# Side-chain changes in a minibinder against a COQ10 START domain protein

The target was a coenzyme Q-binding protein COQ10 START domain-containing protein from Alphaproteobacteria.

Target sequence: MQVYVSRQISLPAEDLWHHLSDFSGVARFHPFVETADQLSASNEGVGARRKCNFYDGKSVVERVIEWEPGRRLKVELSEMNLPVKWALAEMSLSPIDGHETEASISMVFQPKFGLLGALMGVLMMKPMMRKIFSQVLQGLEHHARTGEVIGKGGAPVVKDGLAPA

Starting binder sequence: MVDVDDMTDEEKIEYLEENEERLAELVADEDDREYVIRAFVSGPRAVQKQLIRFLESDESPEDFMERLRESGIFDEAFEAFFRAVNN

A model of the two together, with the target as the first chain:
């Protein structure tokens, strides 16, 4: 099953990539991530790993499996409280011109539990992920434009240990 | 309501394909419908019957989701996921 969202952002792709490429710094712009722990020695490129701790107490481990500087990164999701066998997510940047970028998030996943999992995937997981990913792209734009750290639900806040670089 | 107990795998596929317009009200994406049709063939009888009841009625997708939750066929992991999505 697949989910895809995009947003046209009036910023250069390089500016957006600066924030995406700080892999364990995701809590600065992600409206649902309270903190992120660096799990790997490198904070960039293939093999970089982070644990995203959500405001609701849930978490996910994300490992970079593809990395194209200035353009995209693809992660494998694991250690998550979701009824899926596997999930892959991709954030990508397509320059429209020197001032505008189409930023996108996609996820591909396989539900667990056969028919029941397939119905839950279509009826609940896809709509939820579309909403979350849209808000992530809004948070990325806001943080990239203003330098403000994005708090719960997209509200600007300074988070402990995550002050703007 | 059709009796899924007496259906072959081919008859199950054919039934869902014959009801694809109604199924599309639940599962709008064509590739996802194909996935659901294949998953139906080997699905648990209780879930198969719940989907057939939806297909043969005017029930909304939202009411169908709530009926599945209330049916008691979910394990604790599905209940937690379902609650998180709707809260």
């Amino acid at each position: 099953m697949q989910v895809y969202v995009s947003r046209q952002i009036s910023l250069p792709a390089e500016d957006l990539w600066h924030h995406l490429s700080d892999f364990s710094g995701v809590a600065r712009f992600h409206p649902f991530v309270e903190t992120a722990d660096q799990l790997s020695a490198s904070n960039e490129g293939v093999g970089a790993r982070r644990k995203c701790n959500f405001y609701d107490g849930k978490s996910v481990v994300e490992r970079v499996i593809e990395w194209e500087p200035g353009r995209r990164l693809k992660v494998e999701l694991s250690e998550m409280n979701l009824p899926v066998k596997w999930a892959l997510a991709e954030m990508s940047l397509s320059p429209i011109d020197g001032h505008e970028t189409e930023a996108s998030i996609s996820m591909v996943f396989q539900p667990k539990f056969g028919l029941l999992g397939a119905l839950m995937g279509v009826l609940m997981m896809k709509p939820m992920m579309r909403k979350i990913f849209s808000q992530v792209l809004q948070g990325l734009e806001h943080h990239a434009r203003t330098g403000e750290v994005i708090g719960k639900g997209g509200a600007p806040v300074v988070k402990d240990g995550l002050a703007p670089a | 309501m059709v009796d899924v107990d007496d259906m072959t795998d081919e008859e199950k596929i054919e039934y869902l394909e014959e009801n694809e317009e109604r199924l599309a009200e639940l599962v709008a994406d064509e590739d996802d419908r194909e996935y659901v049709i294949r998953a139906f063939v080997s699905g648990p009888r209780a879930v198969q019957k719940q989907l057939i009841r939806f297909l043969e009625s005017d029930e909304s997708p939202e009411d169908f989701m709530e009926r599945l939750r209330e049916s008691g066929i979910f394990d604790e992991a599905f209940e937690a996921f379902f609650r998180a999505v709707n809260n």

All structures and effects described here were computed predictions, and none was confirmed by experiment.

## Leu26Met and Phe78Asn

The first variant changed two binder residues. Leu26, in helix 1, rested on target Leu123, while Phe78, in helix 5, covered target Pro83, Phe113, Leu116, Gly117 and Met120. The modelled interaction was essentially unchanged, and the starting design remained the baseline.

Met26 kept the contact with Leu123, as might be expected of a similarly sized hydrophobic residue. Asn78 only grazed Phe113 and Met120. Elsewhere, binder Asp32 reached target Met1, and binder Phe64 left target Leu119. The contacts did not explain why losing so much aromatic packing had no net cost.

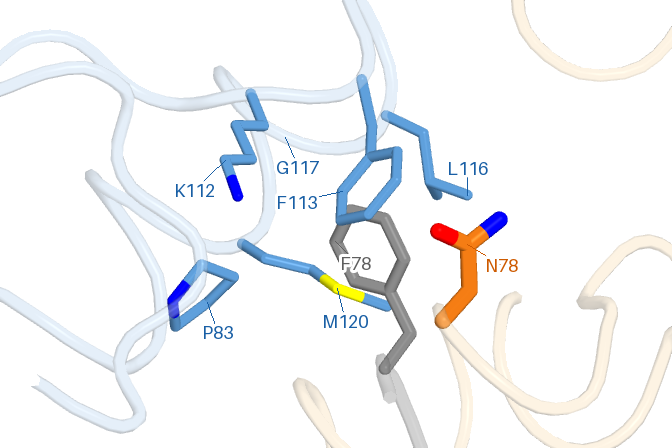
Phe78Asn beside target Pro83, Phe113, Leu116, Gly117 and Met120, with the old side chain in gray, the new one in orange and target residues in blue. In every panel, a dashed line is a polar contact in that particular model; the description keeps to bonds found in a majority of the models.

## Gly43Ala and Arg83Asp

Binder Gly43, in the loop after helix 2, made only marginal contact with target Leu115, and Arg83 in helix 5 had no consistent partner. Changing both strengthened the modelled interaction, and this variant became the baseline.

Ala43 packed against Leu115, and the backbone of Asp83 formed a hydrogen bond to target Lys58. The binder also shifted: its Leu26 met target Leu119, and its Glu76 and Ala77 met target Phe113. Binder Phe78 lost target Pro83 and Phe113, and binder Met65 lost target Met124. The added methyl group may have improved packing around Leu115, and removing a positive charge near Lys58 may have eased repulsion, but the two contributions could not be separated.

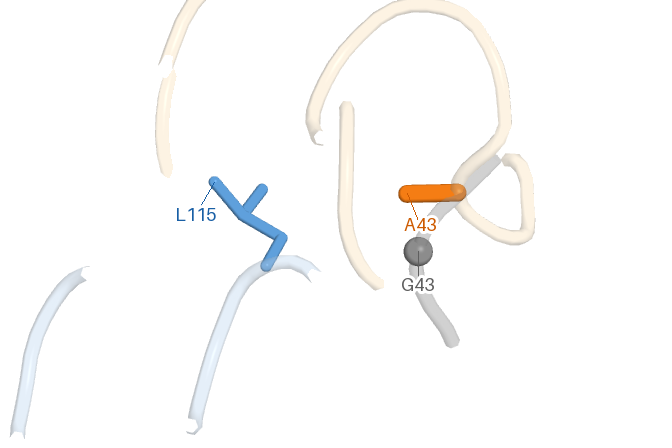
Gly43Ala next to target Leu115.

## Ala84Gln

Binder Ala84, late in helix 5, lay against target Pro83. With glutamine in its place, the modelled interaction became weaker, so the change was dropped.

Gln84 contacted target Lys58 instead. Binder Glu76 and Ala77 lost target Phe113, and Ala77 also lost target Leu116. New contacts, including those of binder Val47 and Ile73 with Leu116, evidently did not compensate. The longer, polar side chain probably prevented helix 5 from sitting as it had with alanine.

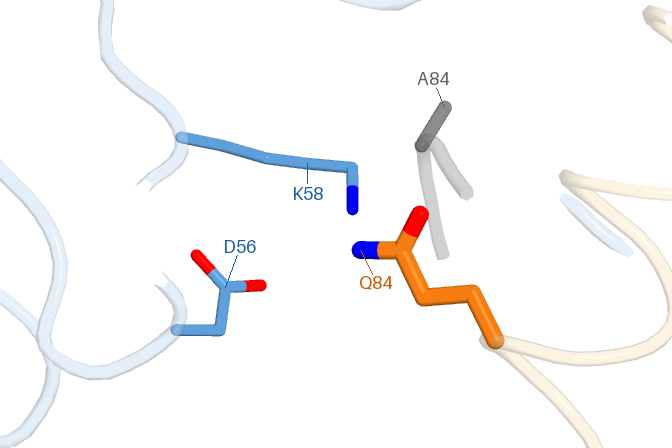
Ala84Gln near target Asp56 and Lys58, with the old binder laid onto the new pose.

## Phe81Tyr

Binder Phe81 in helix 5 occupied a largely nonpolar site formed by target Pro83, Phe113, Gly117, Met120 and Met125. Adding a hydroxyl to its ring weakened the modelled interaction, and phenylalanine was retained.

Tyr81 kept most of these neighbors, added target Gly121 and made a hydrogen bond to the backbone of Gly117, but it lost Phe113. The new bond may not have repaid the cost of burying a polar group and giving up the aromatic contact.

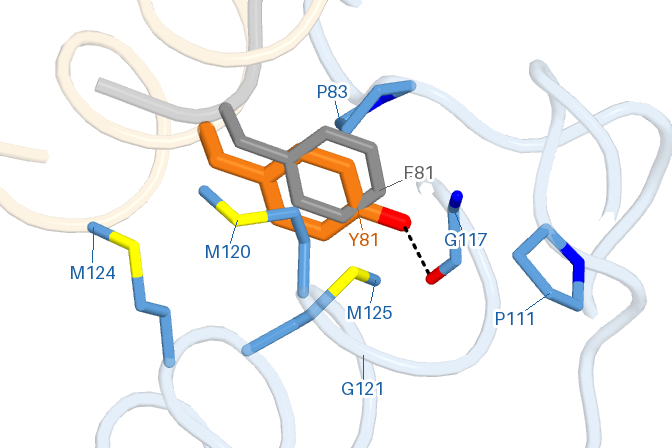
Phe81Tyr among target Pro83, Gly117, Met120, Gly121 and Met125.

## Ala80Ser and Ala84Leu

This variant replaced two alanines in binder helix 5: Ala80, which touched target Phe113, and Ala84, which touched target Pro83. The result was a weaker modelled interaction, and neither change was kept.

The binder moved, leaving Ser80 just within reach of target Lys58 and Leu84 against target Met128. It gained contacts with target Leu116, but its Leu26 and Val36 lost target Leu119, and its Glu76 lost Phe113. As with glutamine, extra bulk at position 84 may have displaced the helix, although the more polar serine could also have been responsible.

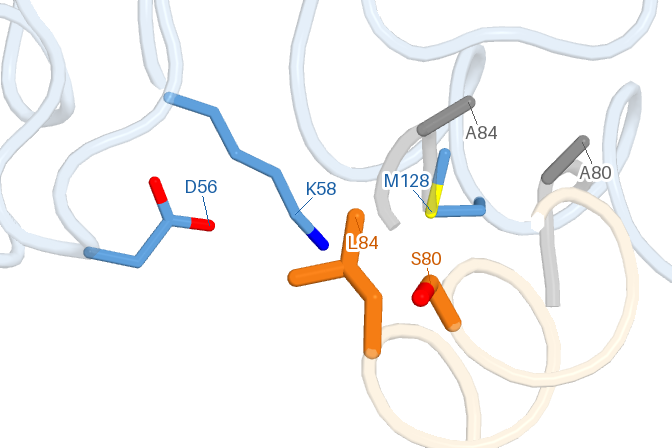
Ala84Leu and Ala80Ser with target Asp56, Lys58 and Met128, the old binder laid onto the new pose.

## Ala39Asp

In binder helix 2, Ala39 was one of several residues surrounding target Leu115. Aspartate at this position gave a weaker modelled interaction than the baseline and was not carried forward.

Asp39 still touched Leu115 and also reached target Gly114, while binder Tyr35 lost target Pro111 and Ala118. A carboxylate is costly to shield from water without a polar partner, and it probably suited this leucine less well than a methyl group did.

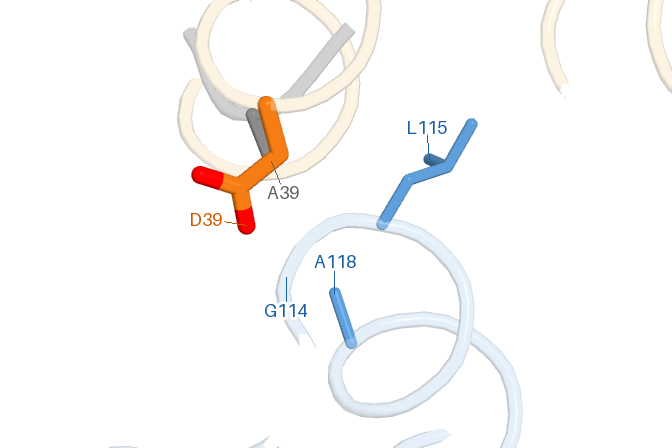
Ala39Asp near target Gly114, Leu115 and Ala118.

## Phe40Leu

The next residue in binder helix 2, Phe40, also packed against target Leu115. Exchanging it for leucine made the modelled interaction much weaker, and the baseline stood.

No reliable binding arrangement was predicted, so new contacts could not be assigned. Hydrophobicity alone was apparently insufficient. The larger, flat ring may have been needed to enclose Leu115 or to support the binder's own helices.

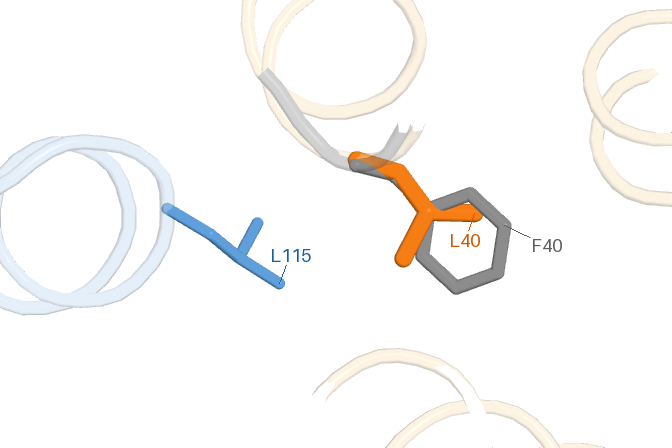
Phe40Leu beside target Leu115.

## Leu68Phe and Phe78Trp

Binder Leu68 in helix 4 only brushed target Leu116, while Phe78 lay on target Leu116 and Met120. When both were enlarged, the modelled interaction weakened sharply, and the pair was discarded.

Phe68 packed against target Leu116 and Leu119, and Trp78 against target Met120 and Met124. However, binder Glu76, Ala80 and Phe81 all lost target Phe113. The added bulk may have pushed helix 5 away from that ring, though neither change was tested alone.

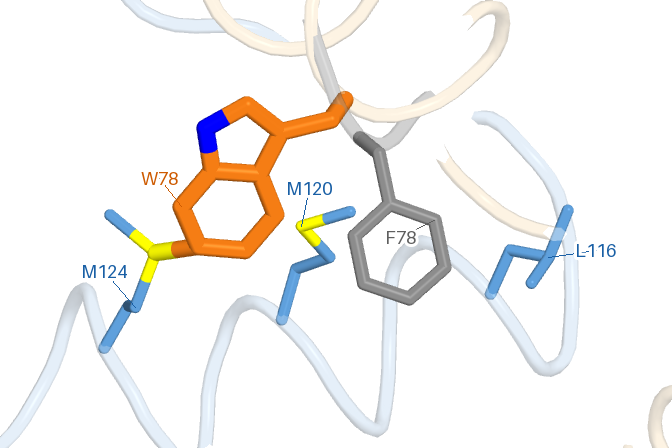
Phe78Trp with target Leu116, Met120 and Met124.

## Glu76Tyr and Ala80Asp

Glu76 and Ala80, a turn apart in binder helix 5, both contacted target Phe113. The variant with tyrosine and aspartate at these positions had a weaker modelled interaction and was set aside.

Tyr76 found no stable partner, and Asp80 made only glancing contact with target Lys58. Binder Ala77 also left Phe113, and binder Leu26 and Val36 left target Leu119, despite gains at target Leu116, Leu123 and Met124. Loss of packing around Phe113 was a plausible cause, but it could not be assigned to either change.

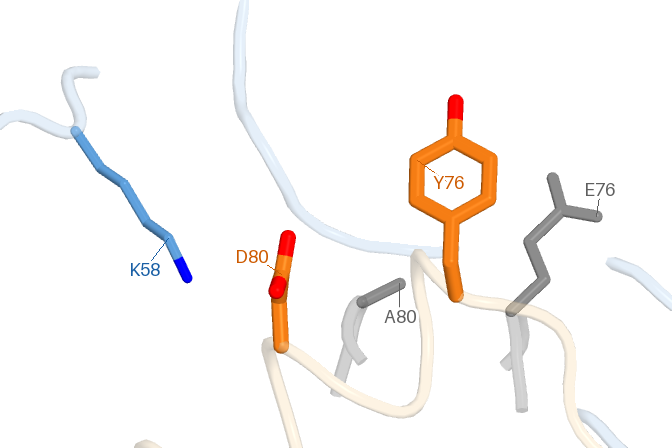
Ala80Asp and Glu76Tyr with target Lys58, the old binder laid onto the new pose.

## Tyr35Asn

Binder Tyr35 in helix 2 spanned target Met1, Pro111 and Ala118. Its change to asparagine produced a far weaker modelled interaction, so tyrosine stayed.

The prediction no longer placed the binder with confidence. A short amide probably could not replace the broad ring surface that had bridged these separate parts of the target.

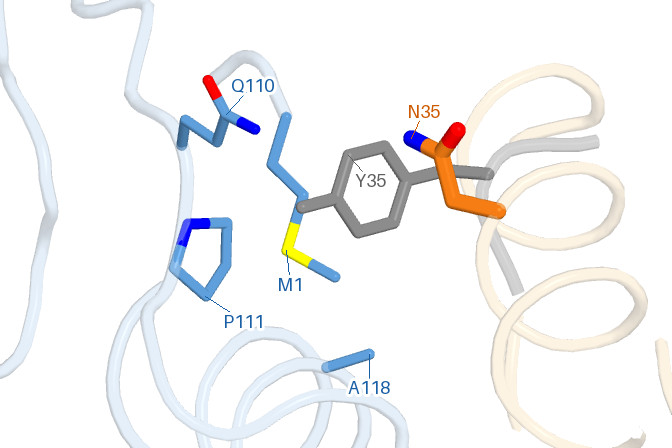
Tyr35Asn near target Met1, Gln110, Pro111 and Ala118.

## Val27Met and Phe40Leu

Binder Val27, in the loop after helix 1, touched target Val122. Its change to methionine was combined with leucine in place of Phe40, which contacted target Leu115. The modelled interaction was much weaker than the baseline's, and both changes were rejected.

The position of the binder was again uncertain. Since Phe40Leu had done the same alone, the variant showed only that Met27 did not rescue it.

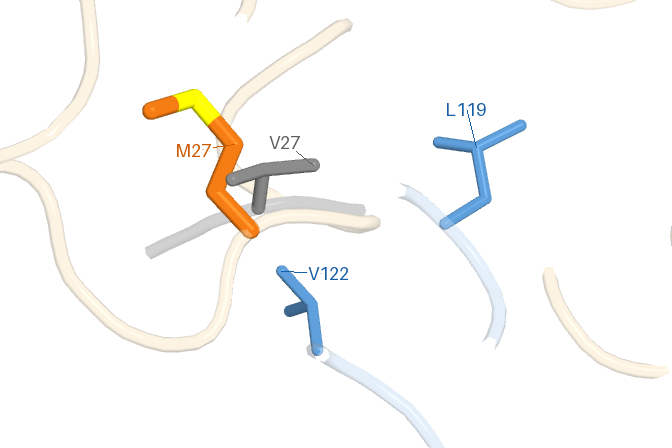
Val27Met near target Leu119 and Val122, with the variant laid onto the earlier design's pose.

## Asp32Pro

Early in binder helix 2, Asp32 lay against target Val122 and formed a salt bridge with target Lys126. Proline here greatly weakened the modelled interaction and was not adopted.

No dependable pose emerged. Proline removed both the negative charge and the backbone amide hydrogen, so the lost salt bridge, a distorted helix or both could have been responsible.

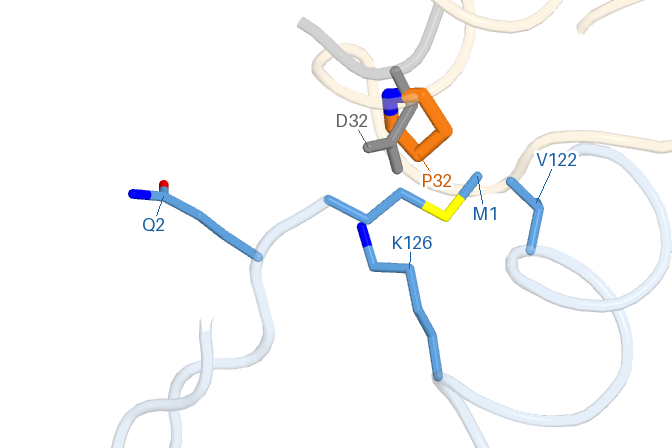
Asp32Pro with target Met1, Gln2, Val122 and Lys126.

## Phe78Val

Binder Phe78, which contacted target Leu116 and Met120 in the baseline, was next changed alone to valine. The modelled interaction grew weaker, and the baseline was unchanged.

Val78 scarcely reached Met120, and binder Glu76, Ala80 and Phe81 lost target Phe113, as they had in the tryptophan variant. Phenylalanine may have helped to position helix 5 in this pose. That need was not necessarily general, since asparagine had been tolerated alongside Leu26Met before the binder shifted.

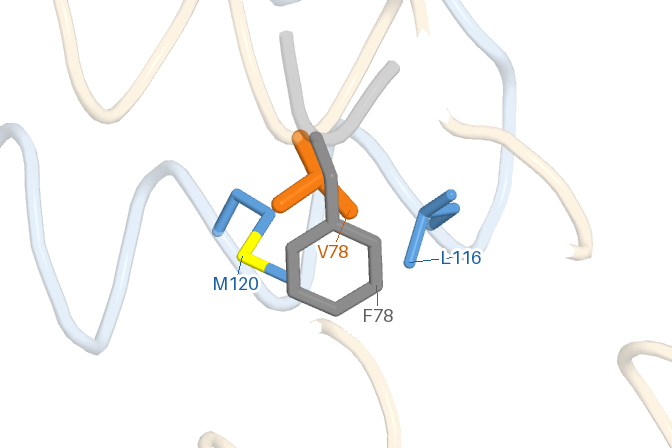
Phe78Val beside target Leu116 and Met120.

## Val27Phe

This variant placed phenylalanine at binder position 27, where valine had touched target Val122. A large weakening of the modelled interaction followed, and valine was kept.

Phe27 reached target Met1, Ala118 and Leu119 as well as Val122, but the binder was displaced. Its Leu26 lost Leu119, its Asp32 lost Val122 and its Tyr35 lost Met1. The ring appeared to make its contacts at the expense of neighbors that had already fitted well.

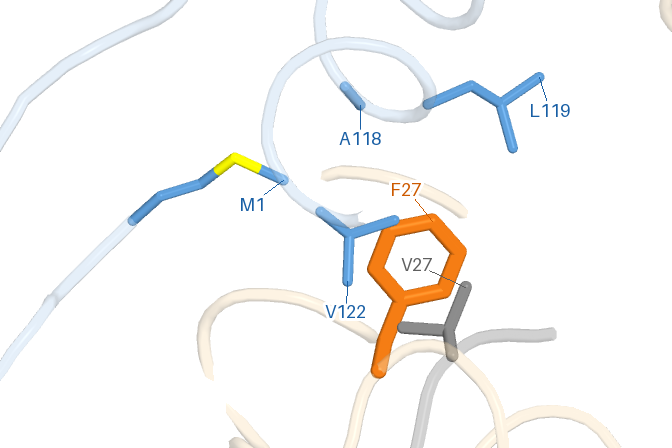
Val27Phe among target Met1, Ala118, Leu119 and Val122.

## Val85Phe

Near the end of binder helix 5, Val85 rested on target Met124 and Met128. With phenylalanine there, the modelled interaction became stronger, and the variant replaced the baseline.

Phe85 kept both methionines and extended to target Leu82, Met125 and Met129. Binder Ala84 moved from target Pro83 to Leu82, and binder Met65 gained target Leu119. Flexible methionine side chains pack well around aromatic rings, and valine had probably left this hydrophobic patch underfilled.

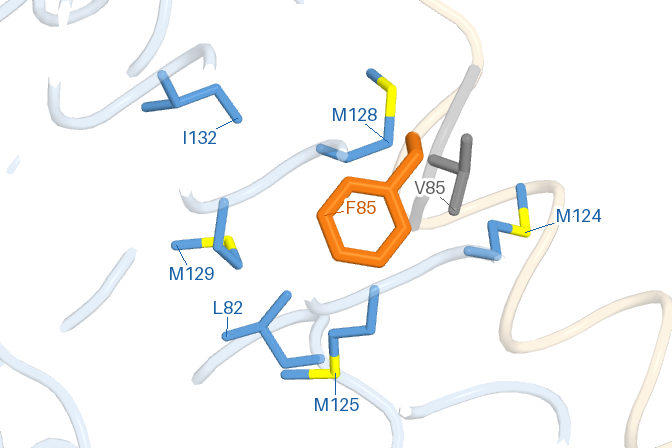
Val85Phe with target Leu82, Met124, Met125, Met128, Met129 and Ile132.

## Ala84Pro

In the new baseline, binder Ala84 contacted target Leu82. Changing it to proline left the modelled interaction far weaker, and alanine was retained.

Pro84 lay against target Lys58, and the hydrogen bond from binder Asp83 to that lysine disappeared. Target Met124 exchanged binder Phe85 for Phe81, and binder Met65 lost target Leu119. Proline probably distorted the end of helix 5. Like glutamine and leucine, it failed to keep the contact that alanine had made.

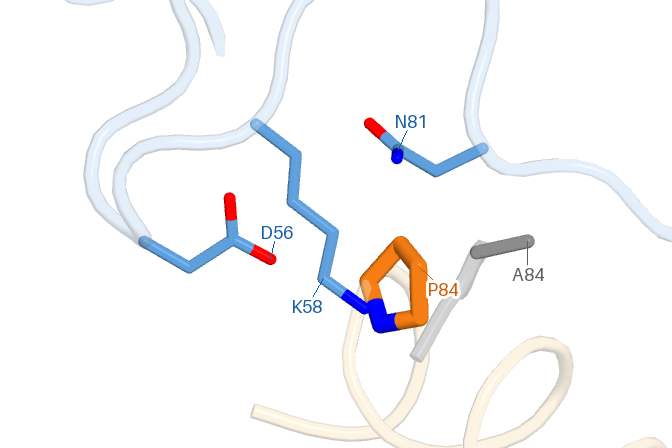
Ala84Pro near target Asp56, Lys58 and Asn81, with the old binder laid onto the new pose.

## The final design

The best design carried Gly43Ala, Arg83Asp and Val85Phe. Its modelled interaction was much stronger than that of the starting design, and its interface was predicted with confidence.

Final binder sequence: MVDVDDMTDEEKIEYLEENEERLAELVADEDDREYVIRAFVSAPRAVQKQLIRFLESDESPEDFMERLRESGIFDEAFEAFFDAFNN

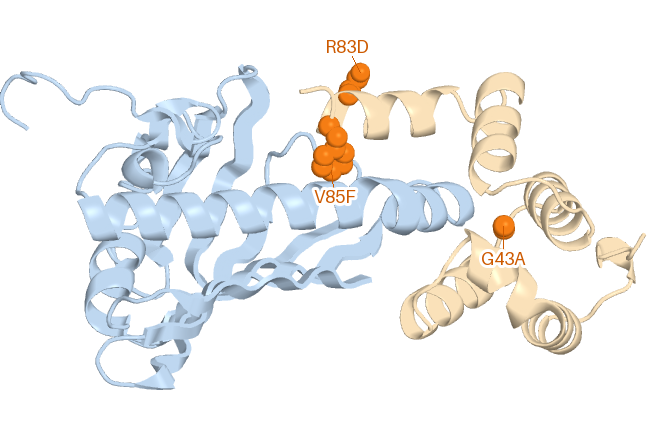
The final complex, with the target in pale blue, the binder in pale orange and the side chains that differ from the start as orange spheres.

## What the predictions favored

The predictions favored a mostly hydrophobic binder surface fitted to the target's Leu115–Met129 helical region and the loops at Leu82 and Phe113. Aromatic binder residues carried much of it: Tyr35 across target Met1, Pro111 and Ala118, Phe40 on target Leu115, Phe81 between target Pro83, Phe113 and Met125, and Phe85 in the methionine patch. In the final pose, Phe78 on target Leu116 and Met120 was also preferred.

Compact residues suited the binder positions in between, with valine at 27 and alanine at 39, 84 and probably 80. Asp32 supplied a negative charge for target Lys126. Ala43 beside target Leu115 and Asp83 near target Lys58 were favored as a pair.

The changes to avoid were a charge at binder position 39, a hydroxyl on the ring at 81, smaller side chains at 35 or 40, an aromatic ring at 27, longer side chains at 84, and proline at 32 or 84. Added bulk strengthened the modelled interaction where there appeared to be room for it, whereas variants that pulled helix 5 off target Phe113 were repeatedly predicted to bind more weakly.